Mutating a minibinder against a ribosomal uL30-like domain

The target is a large ribosomal subunit protein uL30-like ferredoxin-like fold domain-containing protein from flowering plants (Mesangiospermae): MTESPLSLDRINAIDPKTRKILQLLRLRQIFNGVFLKVNMATINMLRRVEPYVTYGYPNLKSVKELIYKRGFGKLNKQRIALTDNSVVEQGLGKFGIICVEDLIHEIMTVGPHFKEANNFLWPFKLSAPLGGLKKKRNHYVEGGDAGNREDYINELLRRMN

The starting minibinder has 92 residues: SELAEDEAFLERWIARYERLLREAEGRFDPEEVARLVSDEFMAAIARIAERHDFFIFIFAVRPEPEGEFRERRLRSALSIARELLERVRAAQ

Computed backbone of the complex, before any changes:
Amino acid sequence: MTESPLSLDRINAIDPKTRKILQLLRLRQIFNGVFLKVNMATINMLRRVEPYVTYGYPNLKSVKELIYKRGFGKLNKQRIALTDNSVVEQGLGKFGIICVEDLIHEIMTVGPHFKEANNFLWPFKLSAPLGGLKKKRNHYVEGGDAGNREDYINELLRRMN
Amino acid sequence: SELAEDEAFLERWIARYERLLREAEGRFDPEEVARLVSDEFMAAIARIAERHDFFIFIFAVRPEPEGEFRERRLRSALSIARELLERVRAAQ
């Protein structure tokens, strides 16, 4: 089979309800990533998809690097690189977000337009991590690829960005 | 104050579930763990997360077997609660 090895549709039969939630989160391929505001609805989604995702608490450096190195926006249904502030202003200017720094600020502070800013951002397409994801050898609580990595997400993102 | 109430609430929930984890050492049934990561606990941390504008970064990986992962769901939820507690304390 020559299908993309990163496609979630090609990795074991995923329960249809779980697949739908992954699609709602816009996680269609392995190593696709998004920011997610935590509330009742999204925490319930997270509970459902947790064996299929990894997540954690990104710091400012990680958010900046993701957006500057891998950031794309959605303009007129097209994936456009965030190469200058005019792309951000064109997509989010009506919300007072006119530059990449405003976008980063909105994400970091979970501002009133977090949803619009996050939906403007195209899901990040990350590289496979240098050194692999590596199964944990310390404790089963830390083990595996999926689950909450807490602040360790920041080191992992550095190896994938 | 609201911050003190959030702090006390998180402390009680964290202590309750850490105690349950200690008491279940080596005897955790995956179905029982799934019930312990329940609507009550998740609702509590979600409500406080909404008040404190909490966000994560999440990306898809190759799926893990369900086995021990159900226990990790409780530990993952406790991690979120602890992170929120740190933020609540820092805001005071």
């Amino acid at each position: 089979m020559t299908e993309s090895p990163l496609s979630l549709d090609r990795i074991n039969a995923i329960d249809p309800k779980t697949r739908k939630i992954l699609q709602l989160l816009r996680l269609r391929q392995i190593f696709n990533g998004v920011f997610l505001k935590v509330n009742m609805a999204t925490i319930n989604m997270l509970r459902r998809v947790e064996p299929y995702v990894t997540y954690g608490y990104p710091n400012l450096k990680s958010v900046k690097e993701l957006i500057y190195k891998r950031g794309f926006g959605k303009l007129n249904k097209q994936r456009i690189a965030l190469t200058d502030n005019s792309v951000v202003e064109q997509g989010l200017g009506k919300f007072g977000i006119i530059c990449v720094e405003d976008l980063i600020h909105e994400i970091m502070t979970v501002g009133p337009h977090f949803k619009e800013a996050n939906n403007f951002l195209w899901p990040f397409k990350l590289s496979a991590p240098l050194g692999g994801l590596k199964k944990k050898r310390n404790h089963y609580v830390e083990g595996g690829d999926a689950g909450n990595r807490e602040d360790y997400i920041n080191e992992l993102l550095r190896r994938m960005n | 104050s609201e911050l003190a109430e959030d702090e006390a609430f998180l402390e009680r929930w964290i202590a309750r579930y850490e105690r349950l984890l200690r008491e279940a050492e080596g005897r955790f049934d995956p179905e029982e763990v799934a019930r312990l990561v329940s609507d009550e606990f998740m609702a509590a941390i979600a409500r406080i997360a909404e008040r404190h504008d909490f966000f994560i970064f999440i990306f898809a990986v190759r799926p893990e077997p369900e086995g021990e992962f159900r226990e990790r769901r409780l530990r993952s939820a406790l991690s979120i609660a602890r992170e929120l507690l740190e933020r609540v304390r820092a805001a005071q």

The binder's strand, F55 to A60, hydrogen-bonds through its backbone to target strands around V34 and T54, amid largely hydrophobic side chains. Binder helix 3 lies against target M40, I43 and R47, and helix 4 passes target E50 and Y57. Every structure and effect described here is predicted, and none rests on measured binding.

Round 1 introduces M42F and S76N, and this variant is predicted to be a stronger binder than the starting sequence. In helix 3, F42 covers target I43 and R47 as methionine did. In helix 4, N76 keeps serine's hydrogen bond to target E50 and adds one to the backbone of target N148, while binder R73 gains a salt bridge to that glutamate. The richer polar network may help, though neither mutation is tested alone. This becomes the parent sequence.

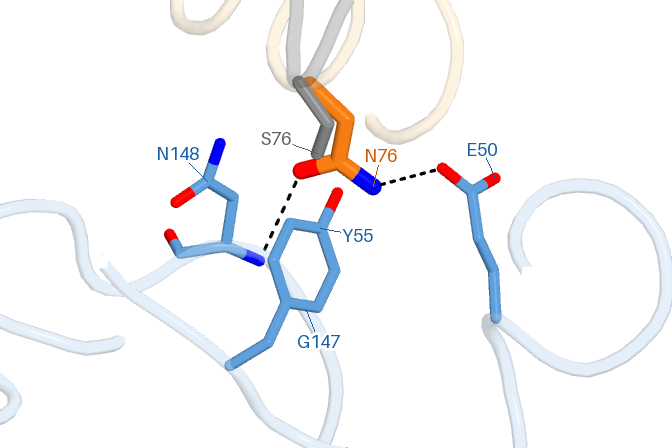
S76N near target E50 and N148, with the old side chain gray, the new one orange and target residues blue. Throughout, dashed lines are the polar contacts of just the one model drawn; the text counts only contacts that most of the models share.

Round 2 tries P63S and R72H, under which predicted binding is worse. Loop residue P63 rests on target I11 and Y52, whereas serine leaves the first and only grazes the second. H72 in helix 4 adds a hydrogen bond to target E142, which may not repay the lost nonpolar contact.

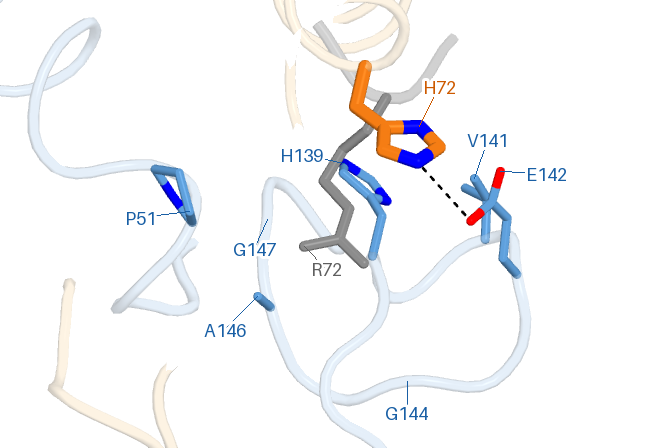
R72H near target H139 and E142.

In round 3, the computed outcome of A43L and F54E for engagement of the target is a loss. L43 meets target M40 just as alanine does. E54, in the loop before the strand, retains the backbone hydrogen bond to target V38 but no longer packs against it. A carboxylate probably suits this nonpolar spot poorly.

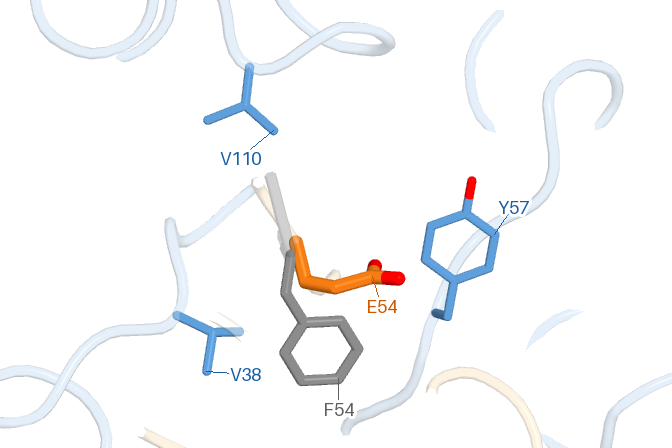
F54E near target V38 and Y57.

In round 4 simulations, the E64G and E66K variant is predicted to bind about as favorably as the parent sequence. Glycine gives up E64's contacts with target G144 and D145, but also removes a negative charge beside that aspartate, so the effects may cancel. Binder position 66 makes no lasting contact with either side chain. The parent sequence stays.

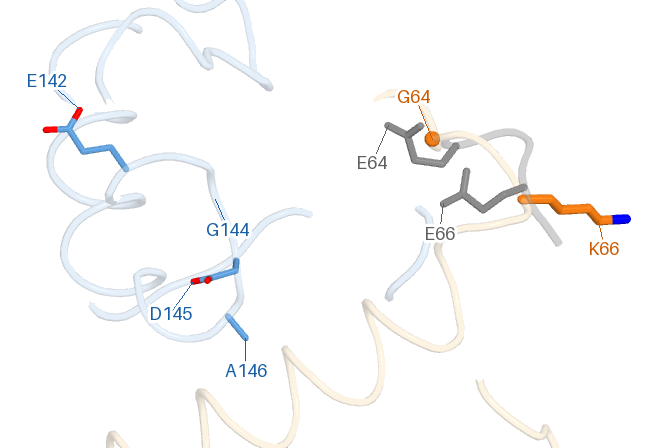
E64G and E66K, with target G144 and D145.

In round 5, the binder bearing F57L and F69Y is expected to stick about as well as the parent sequence, which is retained. Within the strand, L57 keeps the backbone bond to target G56 and still touches target F35, P58 and L66, though it no longer reaches F124 or L126. Y69 in helix 4 loses target P51. Leucine apparently fills enough of the hydrophobic pocket.

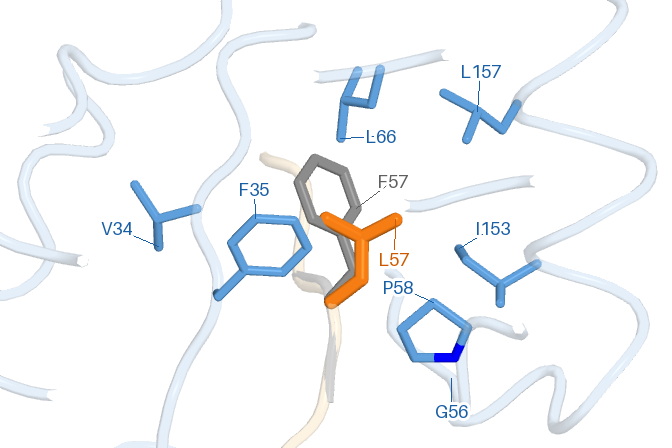
F57L among target F35, P58 and L66.

Round 6 brings E50S and V61L, giving a weaker predicted binder than the parent sequence. Shortening binder E50 in helix 3 removes its contact with target N39. L61, just past the strand, keeps valine's contacts and adds target F31 and L133. Either the lost contact matters or the larger side chain fits less comfortably.

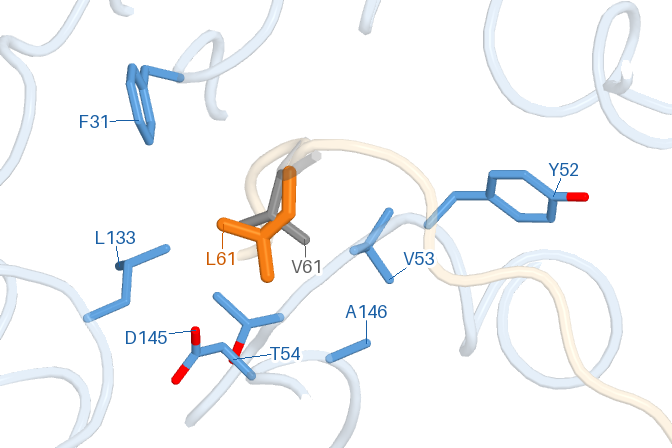
V61L near target F31, T54 and L133.

Under F42I and E64Y in round 7, modelled binding is worse. I42 still meets target I43 and R47, while Y64 abandons target G144 and D145. Glycine loses those contacts too, without evident cost, so suspicion falls on tyrosine's bulk or the missing ring at binder position 42.

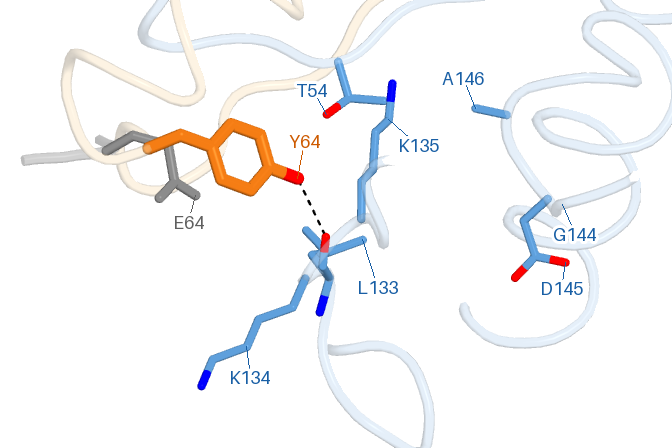
E64Y near target G144 and D145.

In round 8, the predicted outcome of F42L and F54L is a loss. Each leucine keeps the same target partners, I43 and R47 for the first and V38 and Y57 for the second. Contacts alone do not explain the result, although flat rings may cover these surfaces better.

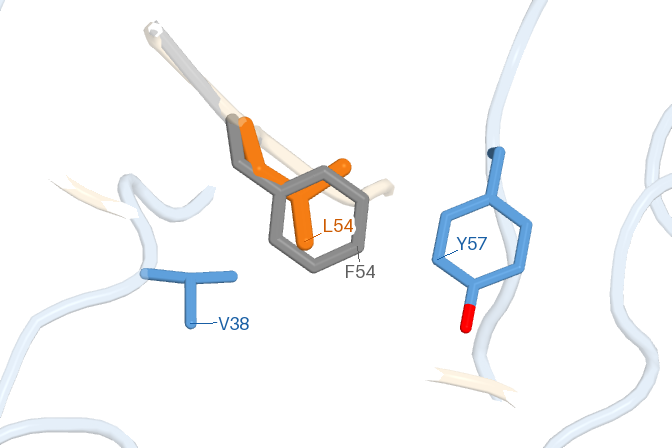
F54L beside target V38 and Y57.

In round 9 simulations, the A49G and I80V variant is predicted to bind more favorably than the parent sequence. G49 in helix 3 largely withdraws from target V38. In helix 4, V80 settles against target Y55, which isoleucine only brushes. Binder F55 also gains target Y57, and binder I56 gains target V38. Smaller side chains may let the binder seat better, but the credit cannot be divided. Both mutations enter the parent sequence.

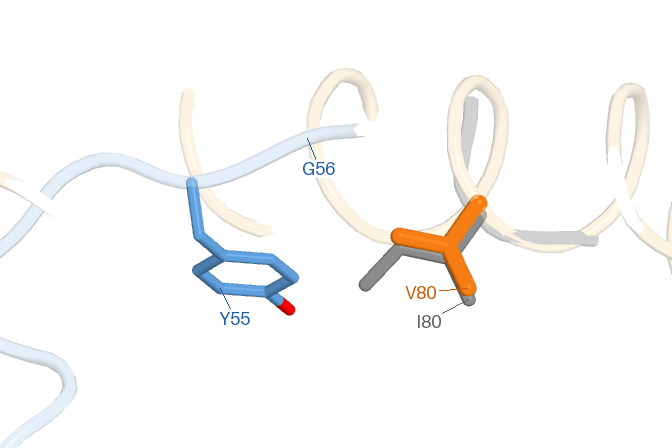
I80V near target Y55 and G56, with the old binder laid onto the new pose.

In round 10, the binder bearing H52F and S79N is predicted to stick about as well as the parent sequence. Binder position 52 stays clear of the target. In helix 4, N79 trades serine's hydrogen bond to target D151 for one to the backbone of target Y57, seemingly an even exchange. Neither mutation is kept.

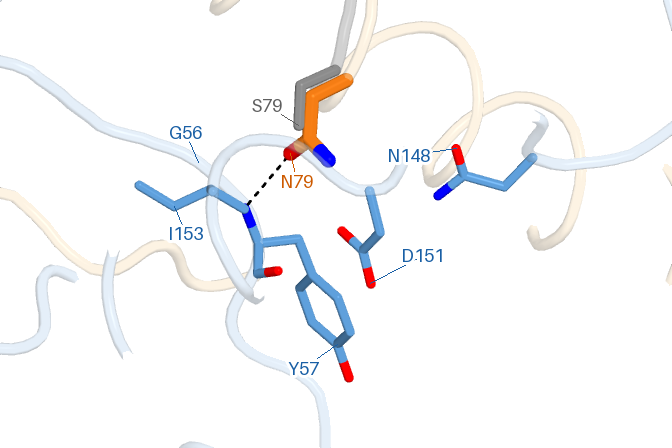
S79N near target Y57 and D151.

The round 11 variant, D53N with I56N, is a far weaker predicted binder than the parent sequence. I56 lies on target L36, V38 and Y55 and pairs with the L36 backbone. With the mutations the binder shifts: N56 bonds instead to the target backbone at Q29, N32, Y52 and T54, and N53 moves from target V110 to L6. A polar amide in this hydrophobic stretch plausibly upsets the strand's placement.

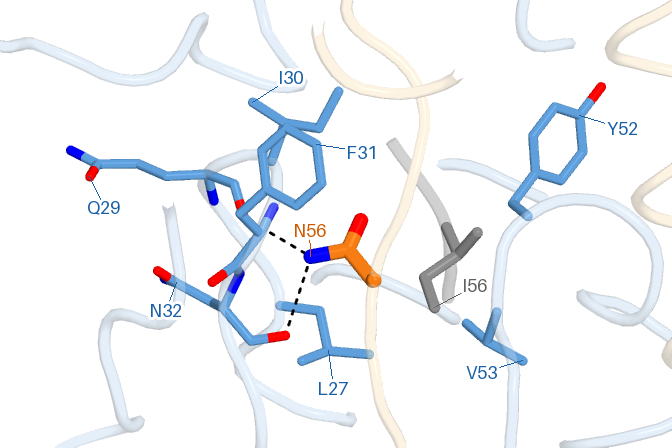
I56N near target L27, Q29 and N32, with the old binder laid onto the new pose.

Under A46V and R72P in round 12, predicted binding is much worse. V46 in helix 3 keeps target M40 but loses I43. Binder R72, by now hydrogen-bonded to the target backbone at P51 and V53, gives way to a proline touching target H139 and V141. Proline cannot donate those bonds and may also distort helix 4.

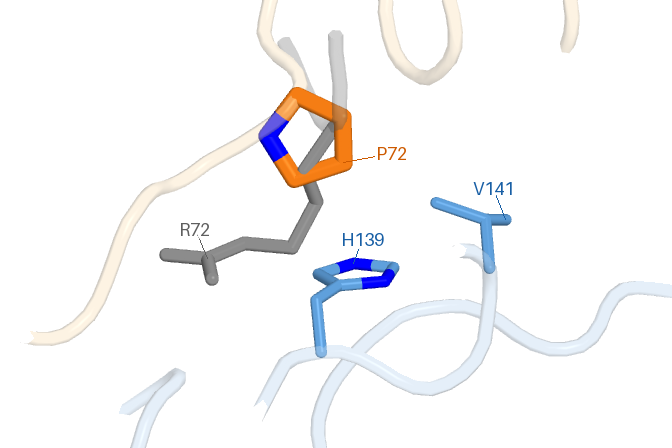
R72P near target H139 and V141, with the old binder laid onto the new pose.

In round 13, the computed outcome of G26R and F54L is a large loss. Binder loop position 26 makes no stable target contact either way, and L54 retains target V38 and Y57. The neighboring binder residues F55 and I56, however, lose the contacts with those two that appeared in round 9. F54L again accompanies a decline, though replacing a loop glycine could also strain the fold.

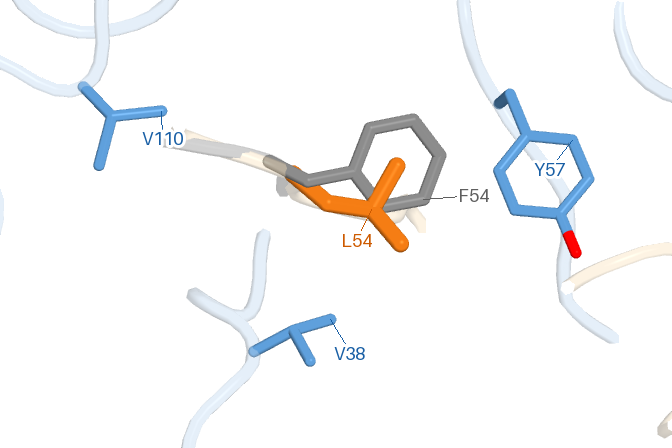
F54L with target V38, Y57 and V110.

In round 14 simulations, the F55I and F57L variant is predicted to bind far less favorably than the parent sequence. I55 keeps target I107, M108 and F114 but loses F35, Y57, V63 and V110, and L57 retreats as before. Since F57L is tolerated in round 5, the likelier cause is F55I, or shrinking both strand rings together.

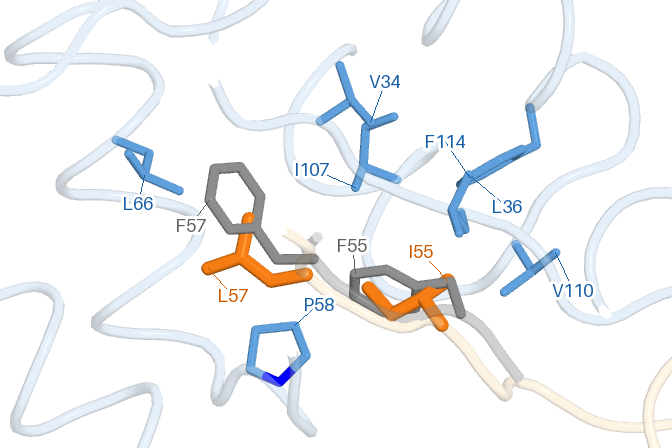
F55I and F57L near target P58, L66, I107 and F114.

In round 15, the binder bearing E50Q and N76D is expected to stick much worse than the parent sequence. Q50 only skims target N39. N76, which now rests on target Y55, becomes an aspartate close to target E50. Repulsion between the carboxylates is a reasonable explanation, although the other mutation may contribute.

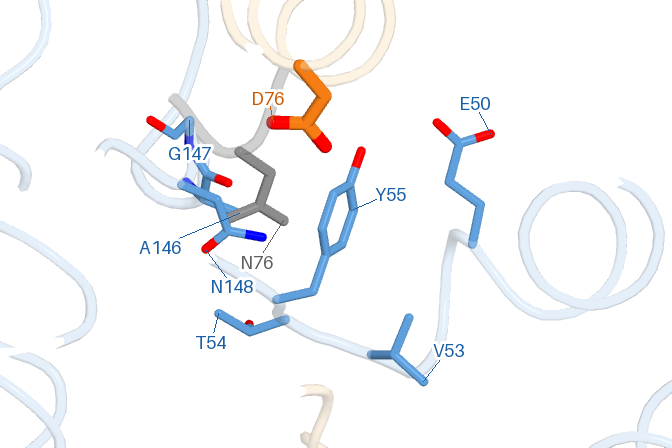
N76D near target E50 and Y55.

The round 16 variant, L21Y with R73H, is predicted to bind no differently from the parent sequence, and is not kept. Y21 in helix 1 reaches target H139 and Y140, which leucine does not. H73 replaces the salt bridge to target E50 with a hydrogen bond, so a gain may offset a loss.

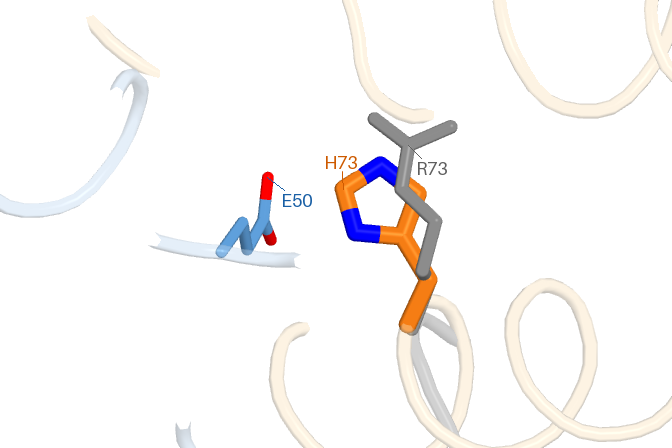
R73H beside target E50.

The best design is the round 9 sequence, carrying M42F, A49G, S76N and I80V, with far better predicted binding than the start: SELAEDEAFLERWIARYERLLREAEGRFDPEEVARLVSDEFFAAIARIGERHDFFIFIFAVRPEPEGEFRERRLRNALSVARELLERVRAAQ

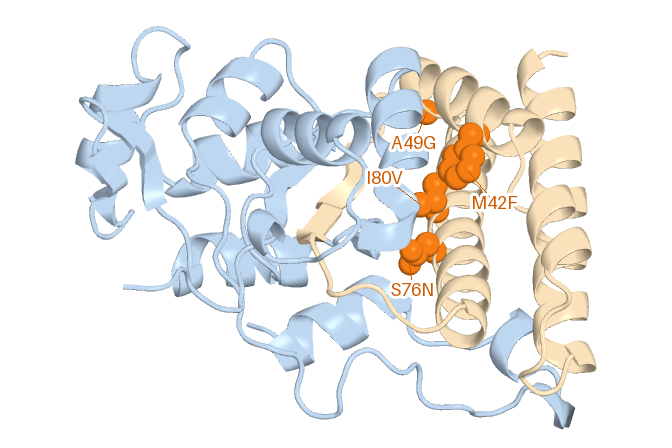
The final complex, with the target pale blue, the binder pale orange and side chains that differ from the start as orange spheres.

The predictions favor a hydrophobic binder strand paired with the target's backbone. F55 fills the pocket around target F35, V63 and F114, I56 covers target L36 and V38, and position 57 can take phenylalanine or, with F55 present, leucine. Binder I58 and F59 extend this surface but are never varied. Around the strand, the favored designs have phenylalanine at binder positions 42 and 54, small residues at 46 and 49, glutamate at 50, proline at 63 and valine at 80. Helix 4 appears best served by arginine at 72 and by hydrogen-bond donors at 73 and 76, near target E50.

The predictions argue against a polar residue at binder position 56, shrinking both 55 and 57, an acid at 54 or 76, and proline within helix 4. Because the mutations come in pairs, each of these preferences remains an inference.